Design review of minibinder variants against FabZ

The target is FabZ from Bacteroidota: MNKIKLPNHTIEFIKQLIPQREPIIMVDTIFEYEEGKVVGGLTVTVDSIFVASQELNESGLLEHMAQTVALYTGYQFYIRKETAPTGYIGSMKSIDIYRLPKVNDNLITTATILHEVMGVTLVSIETKINGEIIAKGEMKTVIAET

The starting minibinder is: RSELEYMLEFAEMYAKSLNKGLAKDPNKLERYEKDGKVVFRFETKKNHEVVLTLSEEGEFKVYYDGEIVEEFSI

Predicted starting complex, target first:
């Protein structure tokens, strides 16, 4: 019966929540979950396919943010003891990136559910490094299975 | 918008996003059809092959050097 303990850094648990796998999985931690909110994490490594010249590129950062949103849905199905849906993201066009992470940065990303109507979820998302916001915006997600 | 158009728009958007971040040459994102599937393909800066496929039924798969690294239904 007992809930899994958060924060959770176990990659095998993360893989139960989201469909991405090495080398495109871009979340290594789930820090928090509550109704309407999830917090995910990533330590940027030199080995990442999205890293060049010690820097995580825009695509890698956006992938991390999208995968953090996926943690919310995945965790919901986990606590219901259901098979996670094969959800997908409908749009990421409203993300402002102020700077790109460097290798060894610890990303902390918060996804807050703003509104959910008819299978479409509007999500506010924000990524911090050492308390500084480096990217923020909104995403819309659509669950592929009803 | 038709279900097919939506599925294809998502697949193309995702393929372009990965291509932008990983491709050796961002202008060489291949798109073609094979065995009833829409296929997106490119080579990474580190000479790995990325292939994304979308079936008529909405099954979406991402392959990295031939291994599935993401799989879901749209």
């Amino acid at each position: 019966m007992n809930k899994i303990k958060l924060p959770n850094h176990t990659i095998e648990f993360i893989k139960q929540l989201i469909p991405q796998r090495e080398p495109i999985i871009m979340v290594d931690t789930i820090f928090e979950y509550e109704e309407g909110k999830v917090v995910g994490g990533l330590t940027v490594t030199v080995d990442s396919i999205f890293v060049a010249s010690q820097e995580l590129n825009e695509s890698g950062l956006l992938e991390h943010m999208a995968q953090t949103v996926a943690l919310y849905t995945g965790y919901q199905f986990y606590i219901r003891k259901e098979t996670a849906p094969t959800g997908y993201i409908g749009s990421m066009k409203s993300i402002d990136i102020y700077r790109l992470p460097k290798v060894n940065d610890n990303l902390i990303t918060t996804a807050t559910i703003l509104h959910e109507v008819m299978g479409v979820t509007l999500v506010s998302i924000e990524t911090k490094i050492n308390g500084e916001i480096i990217a923020k915006g909104e995403m819309k997600t659509v669950i592929a299975e009803t | 918008r038709s279900e097919l158009e939506y599925m294809l728009e998502f697949a193309e958007m995702y393929a372009k996003s990965l291509n932008k971040g990983l491709a050796k040459d961002p202008n060489k994102l291949e798109r073609y059809e094979k065995d009833g599937k829409v296929v997106f393909r490119f080579e990474t800066k580190k000479n790995h092959e990325v292939v994304l496929t979308l079936s008529e039924e909405g099954e979406f798969k991402v392959y990295y050097d031939g291994e599935i690294v993401e799989e879901f239904s749209i």

All structures and binding outcomes below come from computational prediction, not from measurement.

With G21S, the binder is predicted to bind the target less readily than the template, meaning the best design so far, here the starting one. Binder G21 sits in the first helix, where its backbone hydrogen bonds to target N57 and S59. The serine mutant cannot be placed reliably on the target, which suggests that this close approach leaves little room for a side chain. Glycine stays.

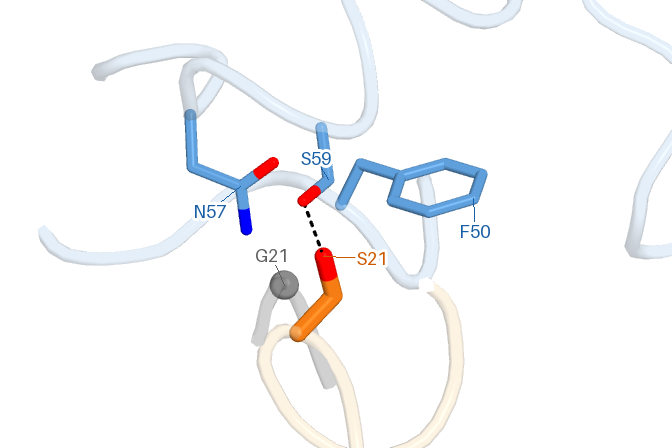
G21S beside target F50, N57 and S59, with the old side chain in gray, the new one in orange and target residues in blue. Dashes in these pictures mark polar contacts in a single prediction; the text counts only contacts that most of the models share.

Taken alone, L22V is expected to make binding less tight than in the template. Binder L22, next along the helix, rests against target I49 and F50, and with valine no dependable binding mode emerges. Valine is also hydrophobic, but it is shorter and less suited to a helix, so it may fail to reach this loop. The mutant is dropped.

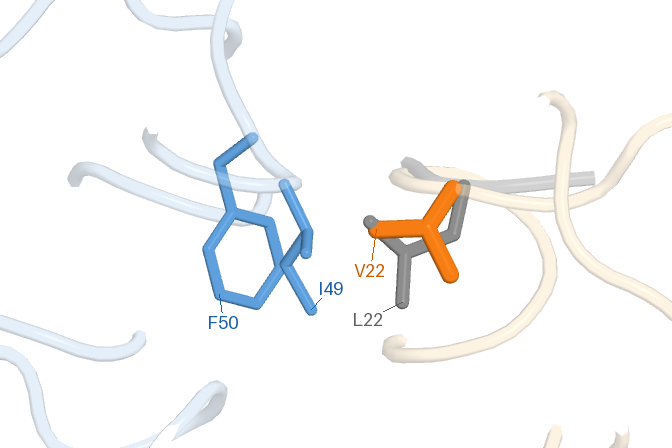
L22V next to target I49 and F50.

Following L22Y+Y64I+I74Y, the target is predicted to be bound worse than by the template, which stays in place. In the template, binder L22 meets target I49 and F50, binder Y64 in the fourth strand meets target P23 and I49, and the binder's terminal I74 meets target Y88. The mutant's position is uncertain. Reshaping these hydrophobic contacts together may spoil the fit, but no single replacement can be blamed.

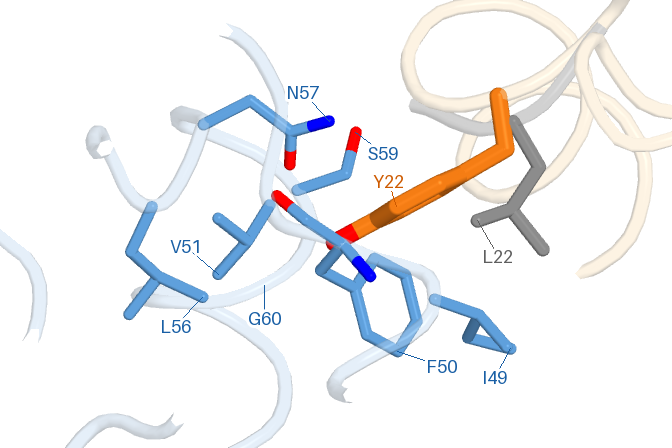
L22Y, overlaid on the template's pose, near target I49, F50, N57 and S59.

Swap in Y64L and the design ends up a far weaker binder in the prediction. The ring of binder Y64 lies against target P23 and I49, whereas the leucine mutant has no well-defined place on the target. Aromatic rings stack well on proline, and a smaller, branched side chain probably cannot supply that flat face. Tyrosine is retained.

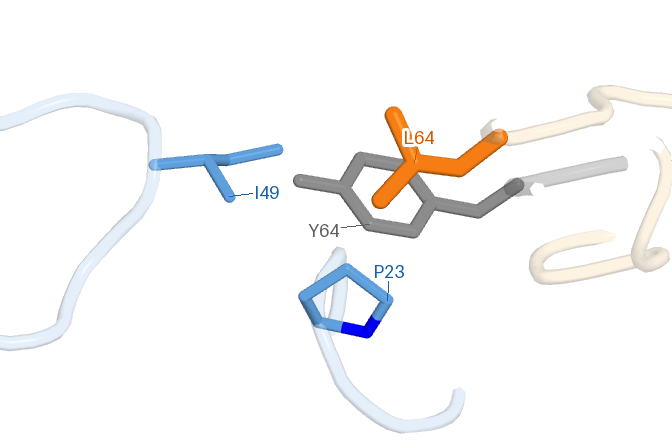
Y64L beside target P23 and I49.

V39I has about no effect on predicted binding. This position in the binder's second strand makes no consistent contact with the target as either valine or isoleucine. An extra methyl group away from the interface seems to be tolerated, but it brings no clear gain and is not carried forward.

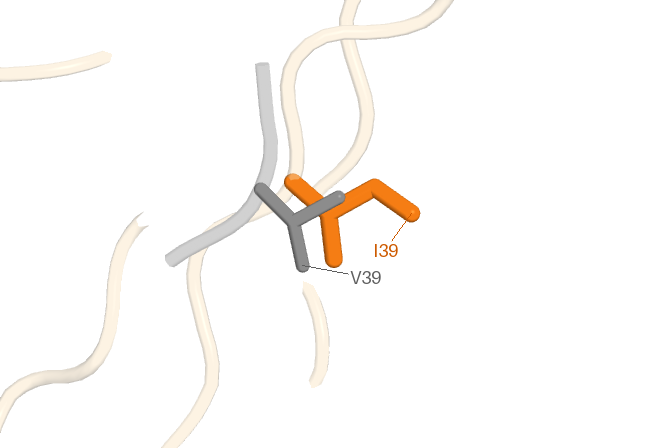
V39I, with no target residue close enough to be drawn.

In the Y14N+S17Q+G21S mutant, the modelled interaction is greatly weakened. All three positions lie in the binder's first helix: Y14 touches and hydrogen bonds to target E63, S17 makes a backbone hydrogen bond to target S59, and G21 bonds to target N57 and S59. The mutant yields no trustworthy complex and is set aside. G21S is unfavorable alone, and the larger loss here suggests a further cost from one or both of the other replacements.

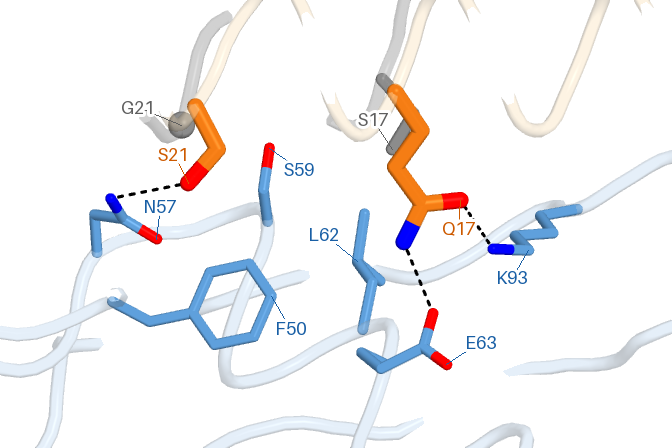
G21S and S17Q among target F50, N57, S59, L62 and E63.

Carrying G21N+V62M+I74V, the binder is expected to bind less readily, and the template stands. The replacements affect the glycine beside target N57 and S59, a fourth-strand valine with no lasting target contact, and the isoleucine against target Y88. The new contacts cannot be read with confidence. Crowding at binder position 21 would agree with the serine result, though the other two changes may contribute.

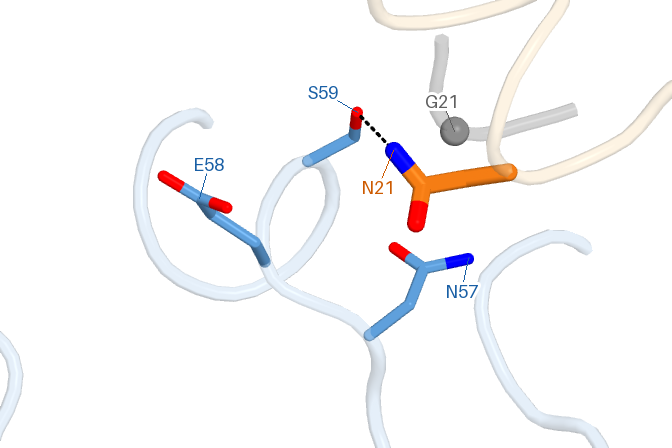
G21N facing target N57, E58 and S59.

Taken together, G21N+L22Q+Y64L give a mutant predicted to bind far less tightly than the template. The original binder residues hold target N57 and S59 through the backbone and cover target P23, I49 and F50 with side chains. The mutant finds no clear docking position and is discarded. Y64L alone causes a large loss, and adding a side chain at binder position 21 and a polar amide at 22 evidently does not repair it.

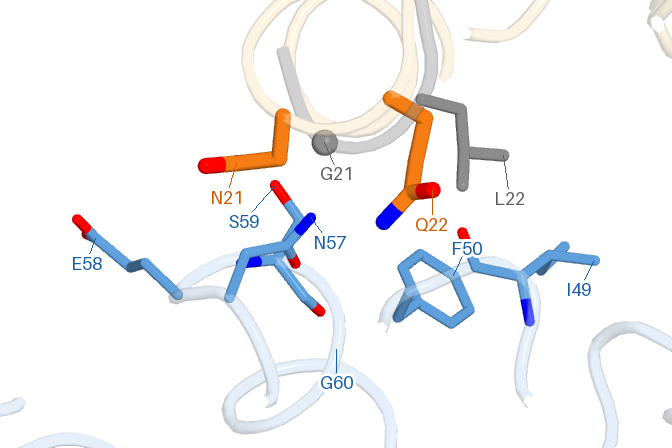
G21N and L22Q, overlaid on the template's pose, near target I49, F50, N57 and S59.

Following E71D, the target is expected to be bound worse than by the template. Binder E71, in the fifth strand, only grazes target P19, and aspartate keeps its charge while removing one methylene. Even so, the mutant's placement becomes unreliable. The contacts do not explain this result, and glutamate is kept.

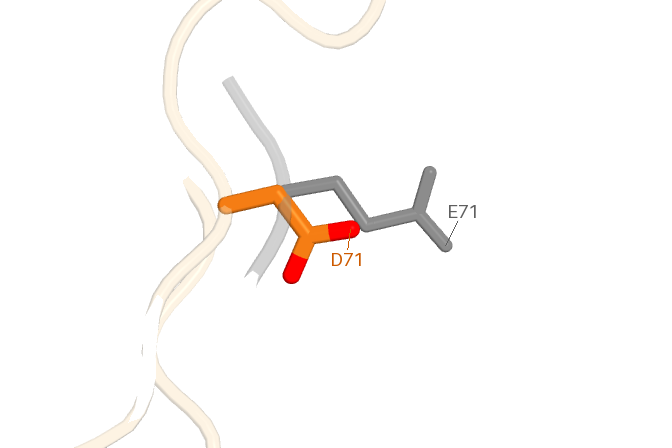
E71D, with no target residue near enough to appear.

Swap in M13N+Y14H+V69Y and the result is a weaker predicted binder, which is not kept. In the template, binder M13 brushes target G90 and binder Y14 bonds to target E63. Binder V69, in the fifth strand, pairs its backbone with that of target R21 and nestles against target E22, P23 and I24. A bulky tyrosine could disturb that pairing, but with three replacements and no settled complex, the cause remains open.

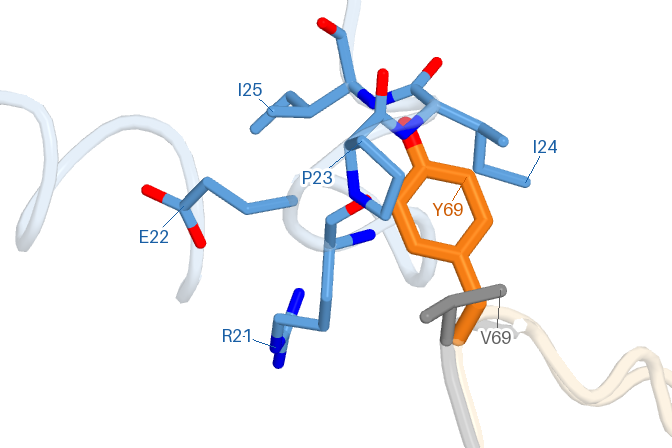
V69Y, overlaid on the template's pose, beside target R21, E22, P23 and I24.

K46Y is computed to be unfavorable for binding. K46 lies in a binder loop with no persistent target contact, and the tyrosine mutant gives no reliable arrangement in which to look for new ones. The known contacts offer no reason for the loss. Lysine stays.

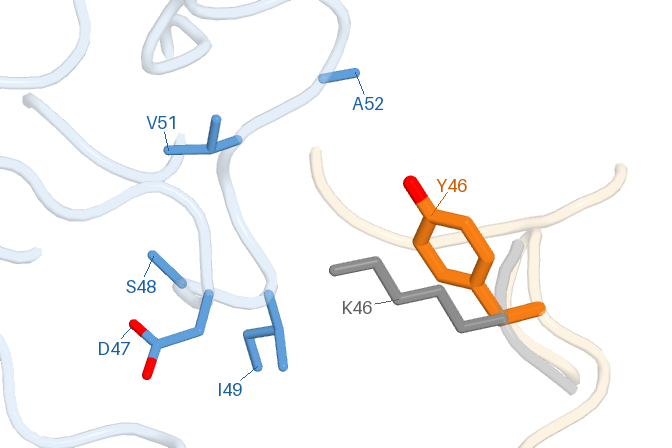
K46Y near target D47, S48, I49, V51 and A52.

In the F10Y+S17I+F72H mutant, the predicted interaction is greatly strengthened. In the binder's first helix, position 10 shifts from target Y88 and I89 to I89 and G90. Binder I17 keeps the backbone hydrogen bond to target S59 and adds packing against target S59 and M92. In the fifth strand, binder H72 only skims target G87 and Y88, where phenylalanine leans on Y88.

Elsewhere, binder E3 gains a hydrogen bond to the backbone of target E145, and binder I74 reaches target A144. Isoleucine against methionine is a plausible hydrophobic gain, although this mutant does not isolate any one replacement. All three are carried forward as the new template.

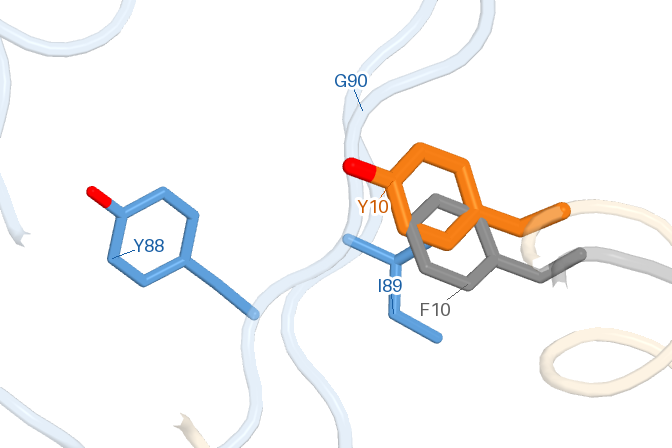
F10Y beside target Y88, I89 and G90.

With E3N added, the binder is predicted to bind about as before. Near the start of the binder's first helix, asparagine still touches target A144 but lacks glutamate's hydrogen bond to the backbone of target E145. Binder I74 also loses target A144. These peripheral contacts appear to count for little, and the template keeps E3.

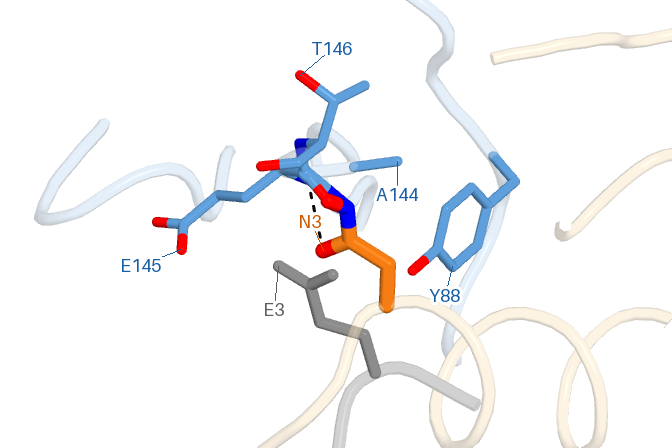
E3N near target Y88, A144, E145 and T146.

Taken alone, I17E is expected to loosen binding relative to the template. Glutamate keeps the backbone bond and packing with target S59 and adds another hydrogen bond to it, but loses target M92. Binder V69 gains target E22, binder I74 loses target A144, and binder E70 comes close to the like-charged target E63. The extra hydrogen bond probably cannot repay the loss of hydrophobic contact and the cost of an acid near an acidic surface. Isoleucine is retained.

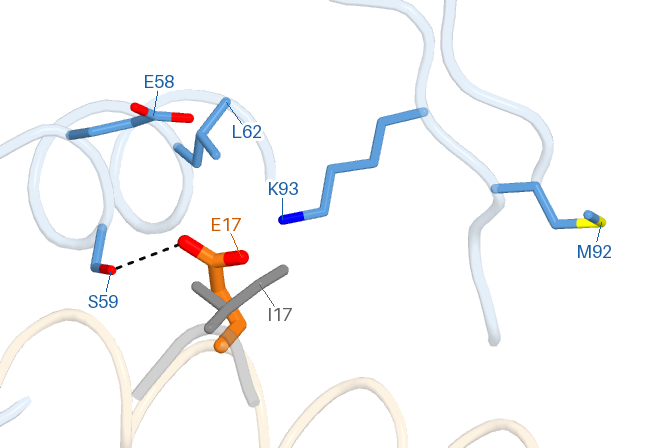
I17E among target E58, S59, L62, M92 and K93.

Following Y14R+K20V+E70N, the target is predicted to be bound worse, so the template is unchanged. Binder R14 forms a salt bridge with target E63 in place of tyrosine's hydrogen bond and packing. Further along the helix, V20 gives up lysine's salt bridge with target E58 and only brushes target S59. In the fifth strand, binder N70 still touches target Q20 but loses the hydrogen bond to it and the contact with target P19. The links from binder E3 to target E145 and binder I74 to target A144 also go. The new salt bridge apparently does not offset these losses.

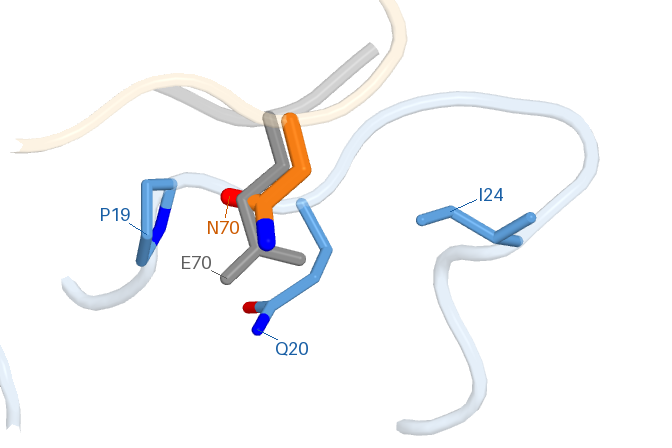
E70N beside target P19, Q20 and I24.

Swap in Y14T and the design ends up a stronger predicted binder, becoming the new template. Threonine hardly reaches target E63, giving up tyrosine's hydrogen bond and packing. Binder Y64 also loses target I49, and binder R1 comes near the like-charged target K140. These changes do not explain the gain. Possibly the smaller residue lets the helix settle differently, since binder I17 now touches target L62 and E63 as well as S59 and M92.

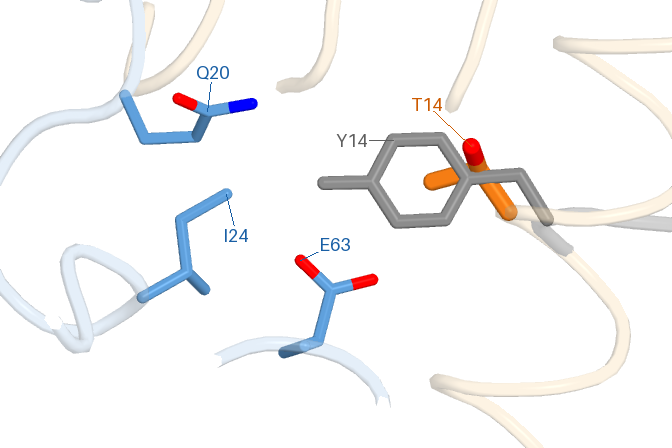
Y14T near target Q20, I24 and E63.

E70S is unfavorable for modelled binding. Binder E70 lies against target P19 and Q20 and hydrogen bonds to Q20, despite being near the negative charge of target E63. Serine removes that repulsion but keeps only the packing with target Q20. Glutamate's reach and hydrogen bond seem to be worth more than its charge costs, and it stays.

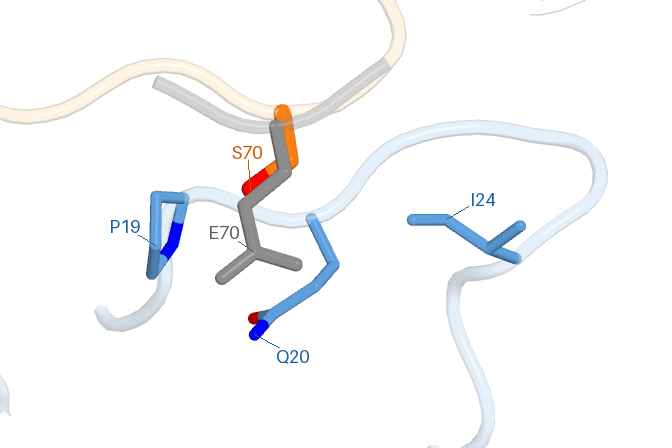
E70S next to target P19, Q20 and I24.

In the I17R mutant, the computed interaction is weakened. Arginine keeps the backbone bond to target S59, still lies along target S59 and L62, and forms a salt bridge with target E63. Binder R1 is also no longer close to target K140. However, the contact with target M92 disappears, as it does with glutamate. Losses with both charges suggest that this site prefers a hydrophobic side chain, and the template keeps I17.

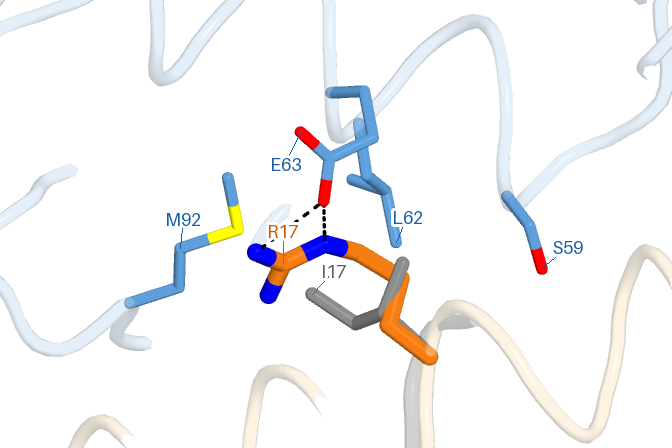
I17R among target S59, L62, E63 and M92.

Bearing I17Q+L18E+E70Y, the binder is predicted to bind far less readily. In the template, binder I17 fits among target S59, L62, E63 and M92, binder L18 lies against target F50 and E63, and binder E70 bonds to target Q20. The mutant has no credible bound arrangement and is rejected. Making both helix positions polar, with a new acid beside target E63, is a likely cause, though the tyrosine's share cannot be separated.

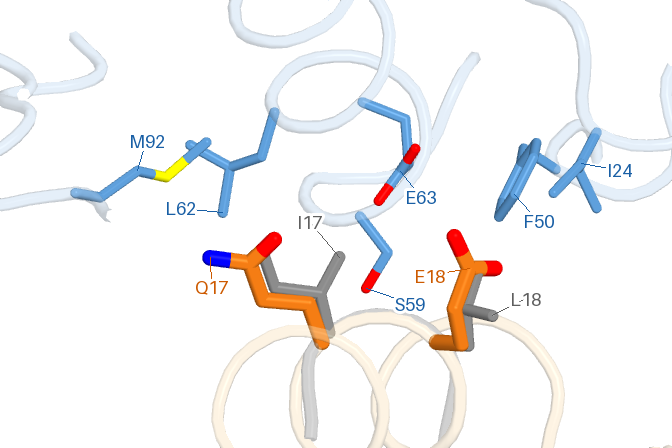
I17Q and L18E, overlaid on the template's pose, near target F50, S59, L62, E63 and M92.

The best design overall is F10Y+Y14T+S17I+F72H, which is predicted to bind far better than the start and has a confidently modelled interface. Its sequence is: RSELEYMLEYAEMTAKILNKGLAKDPNKLERYEKDGKVVFRFETKKNHEVVLTLSEEGEFKVYYDGEIVEEHSI

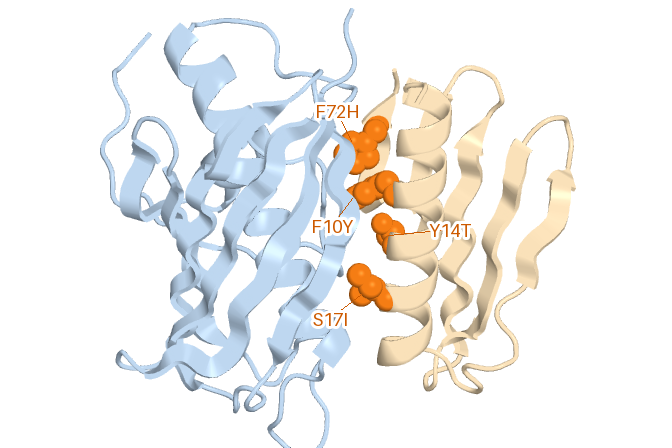
The final complex, with the target in pale blue, the binder in pale orange and the side chains that differ from the start as orange spheres.

The predictions favor a binder that holds FabZ with its first helix and its last two strands. On the helix, they favor a hydrophobic residue such as isoleucine at 17, reaching target L62 and M92, and glycine at 21, whose backbone meets target N57 and S59. Leucine at binder position 22 covers target I49 and F50, and threonine is preferred to tyrosine at binder position 14. The best design also sets binder Y10 against target I89 and G90, binder L18 against target F50 and binder K20 against target E58, although these positions are varied only in combination.

On the strands, the predictions favor an aromatic ring at binder position 64 against target P23, and glutamate at 70 for its hydrogen bond to target Q20. Binder V69 pairs its backbone with target R21, binder H72 bonds to the backbone of target Y88, and binder S73 pairs with target T86 and G87. These contacts look worth preserving, though none is tested alone.

The predictions disfavor a side chain at binder position 21, either charge at 17, and the shorter replacements tried at 22, 64 and 70. E71D and K46Y are also best avoided, for reasons the contacts leave unclear. A new hydrogen bond or salt bridge is not expected to help when it costs the hydrophobic contact with target M92.